Mutations in a minibinder against a gammaproteobacterial carrier domain-containing protein

A tyrosine stood out on one helix of the target, a carrier domain-containing protein from Gammaproteobacteria. It shared the site with a serine, several nonpolar side chains and a scattering of glutamates. The starting binder was a helical minibinder of 93 residues.

Target sequence: MFTSTIIEAIGLVLESSHLSELHAETHLERDLGFESGLYIELIMYLEEKVDGLILDPATLEFEHFETVGSLSRFIQLQLANRAA

Starting binder sequence: SNEEREKKRKELKKDFDPLFKELEKYLKEAEEEAYREKGPEAGEFVHQESLLAEIAYQLAFVKDTEPPEKVTAESVKEAKNDAVKAFEKKISQ

The two are predicted to dock like this:
């Protein structure tokens, strides 16, 4: 459950306080205009905010970054696999 | 800290910007080719994979991991081919 953490990180990336419209179904590219540089900033903020998270480029699929919700599920899976 | 991370990122990007622009150009050509020759679904898939390739390339430099081998015309061409191969692999599964 990382939706609020992701939204907070998006706010840092976009330098915006206009976050009340963001939710699990929000698309990062289609809705927020993310491009590779913004994705990089988001990844860096998330790794800083979420202890133990490593988003390895070799394992990334675009589906993981499609929406806020898909990213939240991916983070949950990453942390669950490491705890095992 | 966020401030130190952002400053380091800007310094690394300055060193790699010209090479990244070549990669970006080649990946956009692959995307346009896929749209033209294989249709909009294929074009969208290559777009998504190309975006991932750009992310992976930049992350390798930003995280201070061992940098990929020097970005050359051959490595940029290889990234283009990898994006197309990733699409072909995905649709065969």
């Amino acid at each position: 459950m990382f939706t609020s953490t992701i939204i907070e990180a998006i706010g840092l990336v976009l330098e915006s306080s206009h976050l009340s419209e963001l939710h699990a179904e929000t698309h990062l590219e289609r809705d927020l205009g993310f491009e590779s540089g913004l994705y990089i900033e988001l990844i860096m903020y998330l790794e800083e905010k979420v202890d133990g998270l490593i988003l390895d480029p070799a394992t990334l699929e675009f589906e993981h970054f499609e929406t806020v919700g898909s990213l939240s599920r991916f983070i949950q899976l990453q942390l669950a696999n490491r705890a095992a | 800290s966020n401030e130190e991370r952002e400053k380091k990122r800007k310094e690394l990007k300055k060193d790699f910007d010209p090479l990244f622009k070549e990669l970006e150009k080649y990946l956009k050509e692959a995307e346009e080719e896929a749209y033209r020759e294989k249709g909009p679904e294929a074009g969208e898939f290559v777009h998504q994979e190309s975006l991932l390739a750009e992310i992976a390339y930049q992350l390798a430099f930003v995280k201070d991991t061992e940098p990929p081998e020097k970005v050359t015309a051959e490595s940029v061409k290889e990234a283009k081919n990898d994006a197309v191969k990733a699409f072909e692999k995905k649709i065969s599964q």

All structures and binding outcomes described here came from computation, not from experiment.

The binder initially met the target mainly through helix 2, with its L51 and I55 resting against that tyrosine, Y39. Each design added mutations to the best binder so far, called the incumbent, and was compared with it.

1. Under L51->F + I55->Q, predicted affinity fell sharply. Both helix 2 residues had lain against target S36 and Y39, with L51 also reaching target F62 and I55 reaching target I40. The variant could not be placed reliably. A bulky ring and a polar amide may have suited this largely nonpolar patch poorly, and the starting binder remained the incumbent.

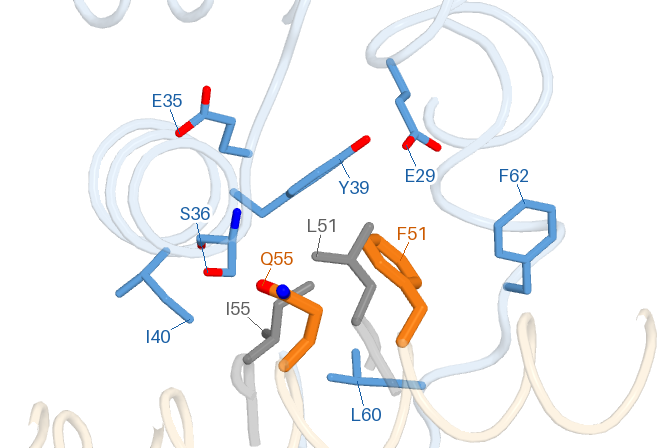
Binder mutations L51->F + I55->Q are shown near target S36, Y39, I40 and F62, with old side chains in gray, new ones in orange and target residues in blue. Here and below, any dashes link polar atoms that lie close in one sampled model; a bond that most other predictions lack is treated as absent in the text.

2. With H47->F + K63->G, the binder was predicted to grip the target far less well. On helix 2, H47 had hydrogen-bonded to target E29, while K63 had formed a salt bridge with target E47 and a hydrogen bond to the backbone of target L55. No dependable pose emerged. Neither replacement offered those side-chain interactions, and glycine may also have loosened the helix.

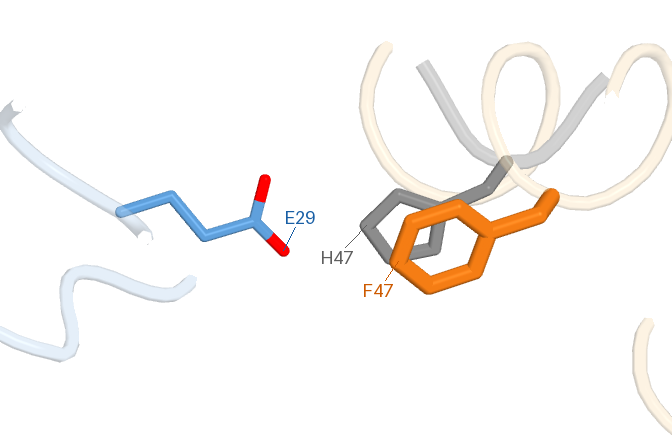
H47->F is shown beside target E29, with the variant laid onto the incumbent's pose.

3. For the R5->D + H47->Q variant, computed binding was weaker. R5, on helix 1, had leaned on target M44, and H47 had engaged target E29. The new complex was too uncertain to assign contacts, but trading a positive charge for a negative one was plausibly unfavorable near this acidic target.

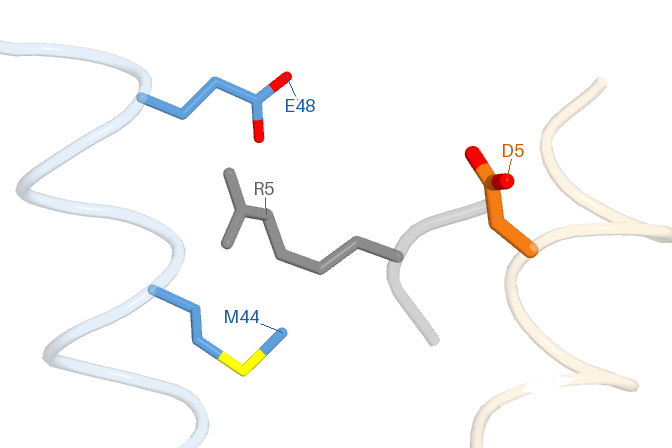
R5->D is shown near target M44 and E48, with the variant superimposed on the incumbent's pose.

4. The mutations N2->P + Q48->L + E49->K + A56->I were expected to leave the binder attached less tightly. N2, on helix 1, had touched target Y45. On helix 2, Q48 had met target F62, E49 had sat near target E61, and A56 had grazed target P57. The variant's placement was unresolved, and any relief of charge repulsion by the lysine was apparently outweighed.

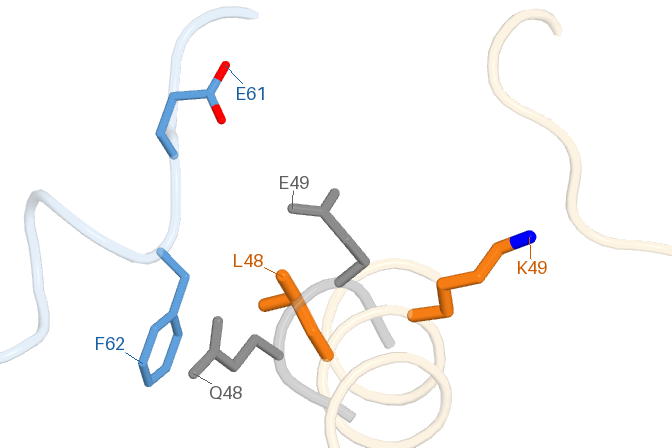
Q48->L + E49->K is shown near target E61 and F62, with the variant laid onto the incumbent's pose.

5. Under Q48->M + V62->L, modelled affinity moved downward. These helix 2 residues had rested on target F62 and M44, respectively. Both replacements were nonpolar, like those partners, so shape may have been the difficulty, although there was no trustworthy pose to confirm it.

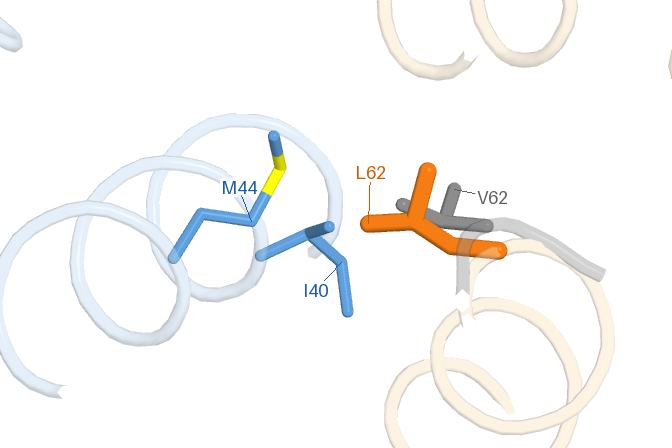
V62->L is shown beside target I40 and M44.

6. With A60->I + D82->E, the binder was predicted to hold the target better, and this design became the incumbent. Neither position had made a steady target contact. The new isoleucine on helix 2 brushed target P57, E82 on helix 3 stayed out of contact, and binder R5 lost its packing against target M44. Extra nonpolar surface near the proline may have helped, though the mutations were not tested separately.

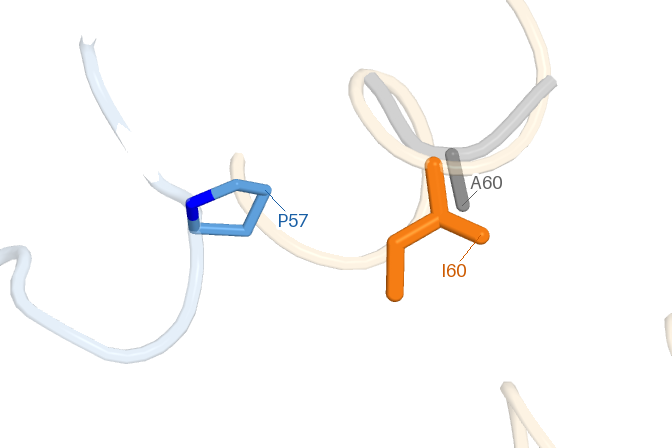
A60->I is shown beside target P57.

7. For the L52->P + I55->L variant, predicted binding was much poorer. Binder L52 had covered target L60 and E61, and binder I55 had covered target S36, Y39 and I40. No reliable complex was found. Proline lacks the backbone amide hydrogen used in helical bonding, so it may have distorted helix 2 in the middle of the interface.

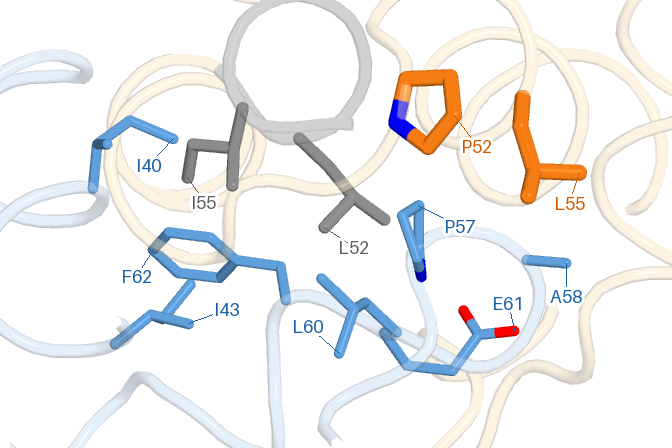
L52->P + I55->L is shown near target I40, I43, L60, E61 and F62, with the variant overlaid on the incumbent's pose.

8. The mutations A56->V + V62->I + D64->Y + K70->N were expected to leave the binder attached more tightly, and all were carried forward. On helix 2, V56 touched target P57 more lightly than the alanine had, and I62 kept the contact with target M44. Binder positions 64, on the same helix, and 70, in a loop, had no steady partner before or after. Binder K63 gained packing on target P57 but lost its bond to the backbone of target L55. These small shifts did not clearly explain the gain.

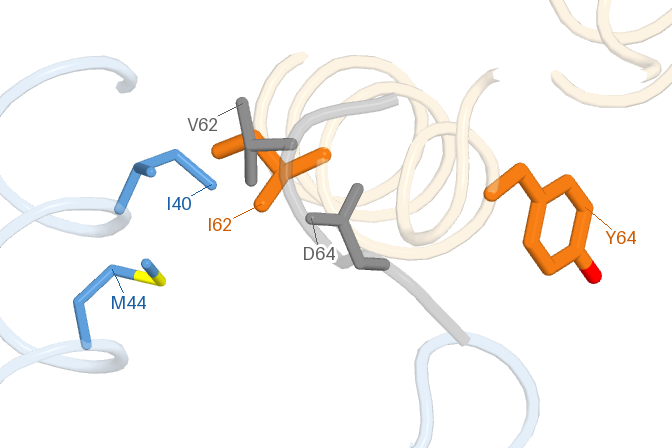
V62->I + D64->Y is shown with target I40 and M44.

9. Under E44->L + L52->P + I60->K + I62->M, computed affinity dropped steeply. Of these helix 2 residues, E44 had lacked a steady contact, L52 had lain against target L60, E61 and F62, I60 against target P57, and I62 against target M44. The variant had no well-defined binding position. Proline was again a likely culprit, though a charge beside target P57 could have contributed.

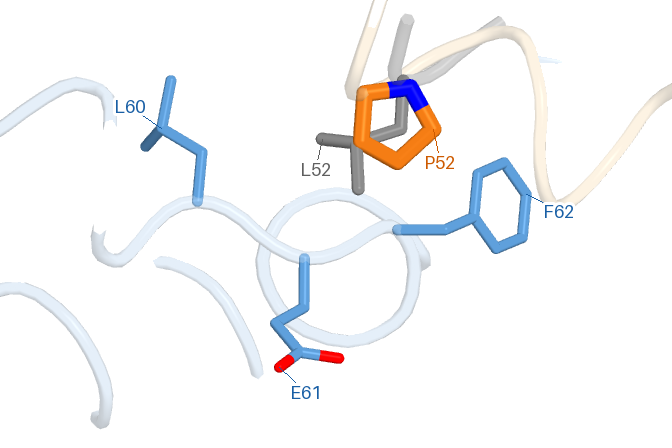
L52->P is shown beside target L60, E61 and F62.

10. With A34->V + K85->A, the modelled grip on the target was far weaker. These positions, on helices 1 and 3, made no steady target contact in either form. Binder E49 no longer sat close to the like charge of target E61, which did not account for the decline.

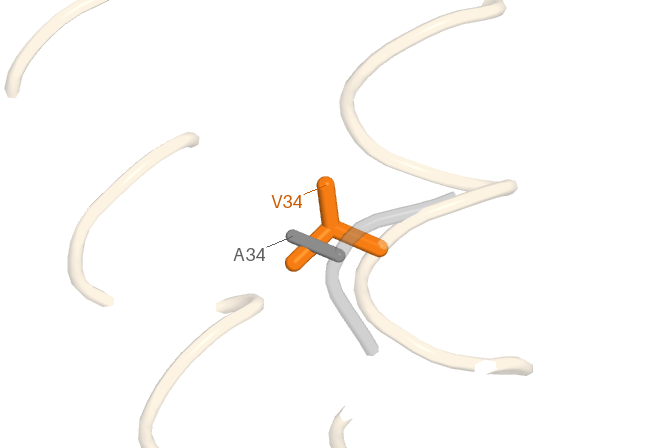
A34->V is shown, with no target residue close enough to draw.

11. For the T65->L + F87->Y variant, the interface was predicted to bind much worse. Position 65 on helix 2 and position 87 on helix 3 had no steady target partners, before or after. Binder K90, however, lost the salt bridge it made with target E61 in the incumbent, perhaps through a shift in helix 3.

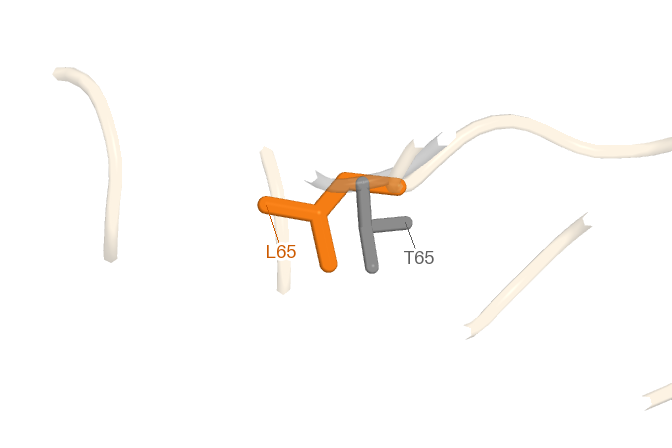
T65->L is shown, with no target residue near enough to appear.

12. The mutations L19->K + A73->K were expected to leave the binder attached far less tightly. Neither the old nor the new residues, on helices 1 and 3, steadily touched the target, so the contacts gave no explanation. Charges in place of nonpolar side chains may have disturbed the binder's own fold.

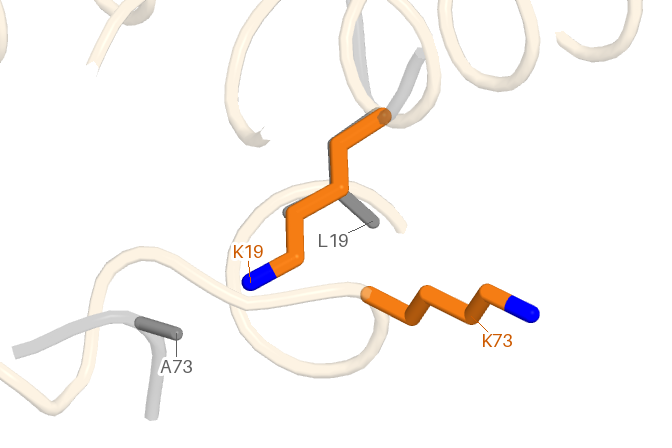
L19->K + A73->K is shown, with no target residue within drawing range.

13. Under I55->A + L59->D, predicted affinity declined greatly. On helix 2, I55 had met target S36 and Y39, and L59 had nestled among target I40, I43 and P57. The variant's pose was uncertain. Alanine presumably gave up packing, while aspartate would have brought a charge into a nonpolar patch.

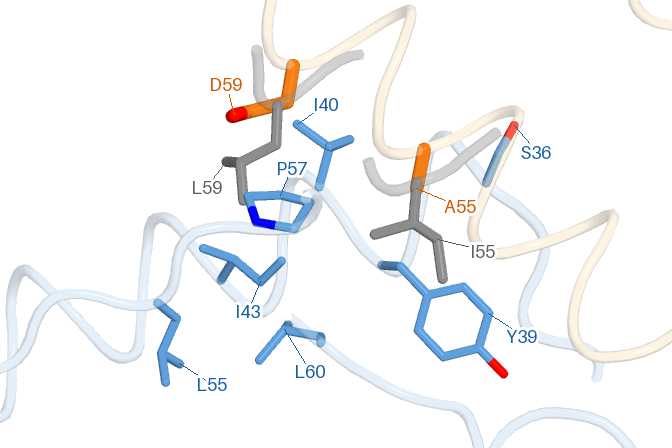
I55->A + L59->D is shown near target S36, Y39, I40, I43 and P57.

14. With L51->M + I55->M, the binder was computed to grip the target less well. On helix 2, M51 retained contact with target E35, Y39 and F62 but lost S36, while M55 retained target S36 and Y39 and added F65. Methionine's flexibility may have made it a poorer fit than the branched residues, despite its longer reach.

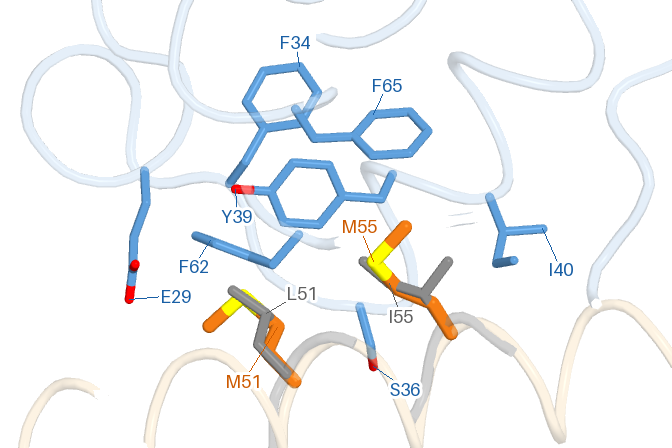
L51->M + I55->M is shown near target S36, Y39, F62 and F65.

15. For the Q58->E + K63->R variant, modelled binding was poorer. On helix 2, E58 preserved the hydrogen bond to target S36 and the packing on target I40. R63 kept the salt bridge with target E47 but exchanged contact with target P57 for a bond to the backbone of target L55. Binder E49 was no longer near target E61, and binder L59 lost contact with target I40. The lost nonpolar packing may have outweighed the polar gains.

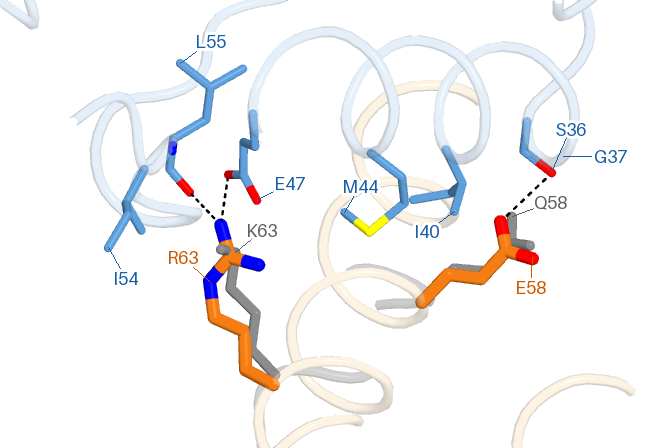
Q58->E + K63->R is shown near target S36, I40, E47 and L55.

16. The mutations L51->I + E54->K + I55->L + L59->Y, all on helix 2, were expected to leave the binder attached much less tightly. Binder I51 traded target E35 and S36 for E29, and K54 only grazed target S36, to which the glutamate had hydrogen-bonded. Binder L55 also left that serine, gaining target I40 and I43. Binder Y59 kept the leucine's contacts and added hydrogen bonds to target E47 and the backbone of target L55. Binder H47 and K63 lost their packing on target E29 and P57, respectively. The retreat from the serine may have cost more than the new contacts returned.

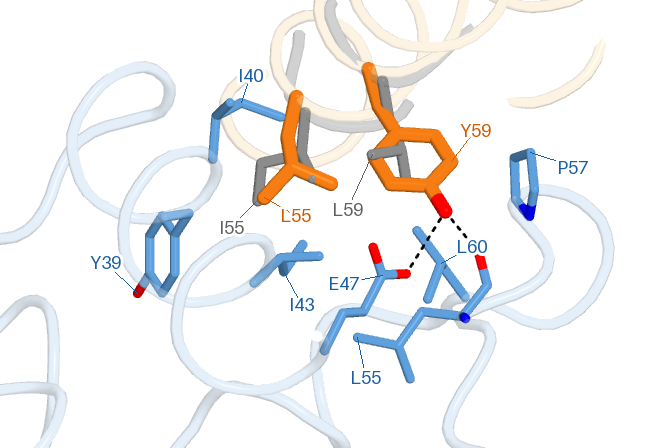
I55->L + L59->Y is shown near target Y39, I40, I43, E47, L55 and P57.

17. Under P67->I + N81->D, predicted affinity moved upward, and this design became the incumbent. Neither position 67, in a loop, nor position 81, on helix 3, made steady target contact before or after. The benefit was presumably indirect, perhaps arising from the binder's own conformation.

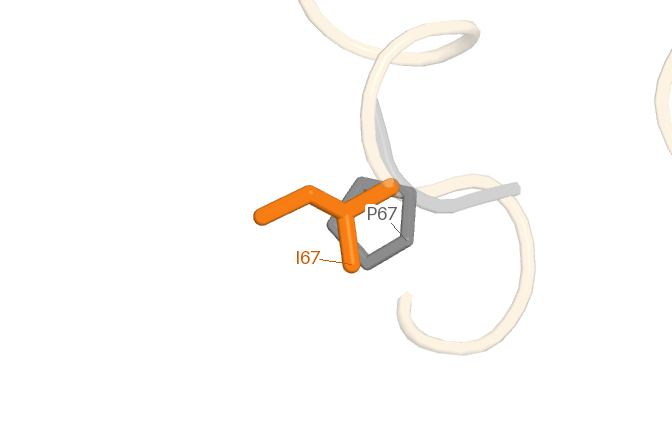
P67->I is shown, with no target residue close enough to draw.

18. With L19->K + A86->E, the predicted grip on the target weakened. These positions, on helices 1 and 3, remained without steady target contacts. Binder Y64 gained contact with target P57, but binder L52 lost target F62, and binder K90 lost its salt bridge with target E61. Both designs containing L19->K had fared worse, suggesting a structural role for the leucine without isolating it.

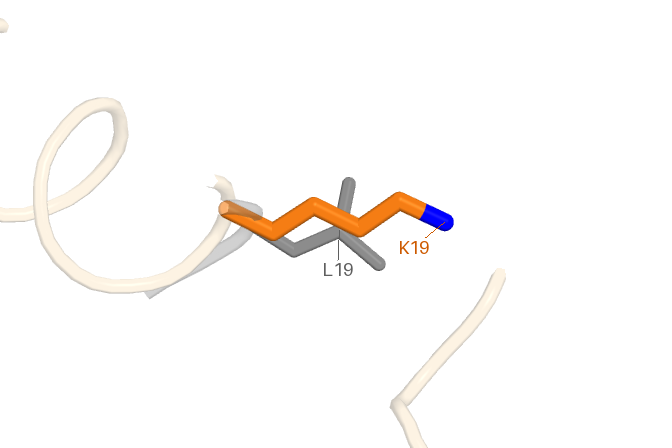
L19->K is shown, with no target residue near enough to appear.

19. For the E41->A + Q48->E + Q58->E + I62->V variant, computed binding was about the same, and the incumbent was retained. Along helix 2, position 41 still lacked a steady partner, E48 still met target F62, and E58 kept its contacts with target S36 and I40. V62 skimmed target I40 and M44, as the isoleucine had. Binder E54 lost its hydrogen bond to target S36. The tolerance of Q58->E here pointed tentatively to K63->R as the liability in design 15.

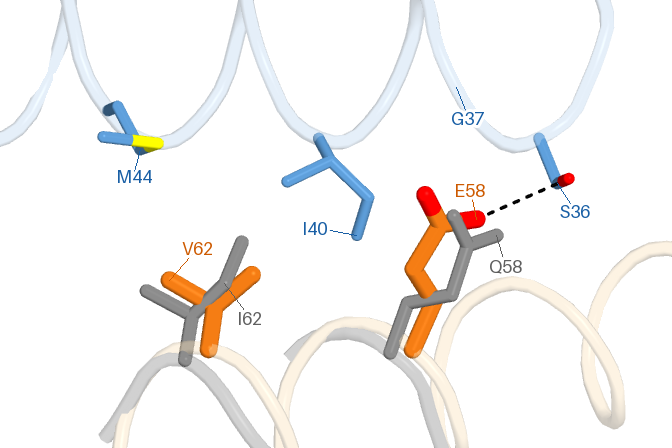
Q58->E + I62->V is shown near target S36, G37, I40 and M44.

Design 17 was the best overall, with a confidently modelled interface and far better predicted binding than the start. It carried A56->V + A60->I + V62->I + D64->Y + P67->I + K70->N + N81->D + D82->E, accumulated from designs 6, 8 and 17.

Final binder sequence: SNEEREKKRKELKKDFDPLFKELEKYLKEAEEEAYREKGPEAGEFVHQESLLAEIVYQLIFIKYTEIPENVTAESVKEAKDEAVKAFEKKISQ

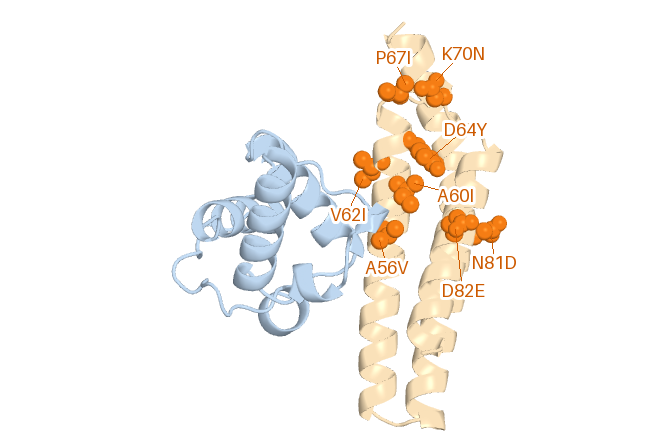
The whole final complex is shown with the target in pale blue, the binder in pale orange and the side chains that differ from the start as orange spheres.

The predictions favored an unbroken helix 2 with branched nonpolar residues at its center. Binder L51 and I55 covered target S36 and Y39, binder L52 covered target L60, E61 and F62, and binder L59 covered target I43 and P57, with binder I60 also against the proline. Polar binder residues framed this patch: H47 hydrogen-bonded to target E29, E54 and Q58 did so to target S36, and K63 and K90 formed salt bridges with target E47 and E61, respectively. Glutamate at binder positions 48 and 58 and valine at 62 were tolerated in combination.

Every predicted gain left the central residues intact and came with changes at the rim or away from the interface, although other distant changes were costly. Because mutations always came in groups, individual preferences remained inferences. Within that limit, the predictions favored keeping binder H47, K63 and L19, and avoiding proline at 52, a charge or bulky ring at 59, and even conservative replacements at 51 and 55.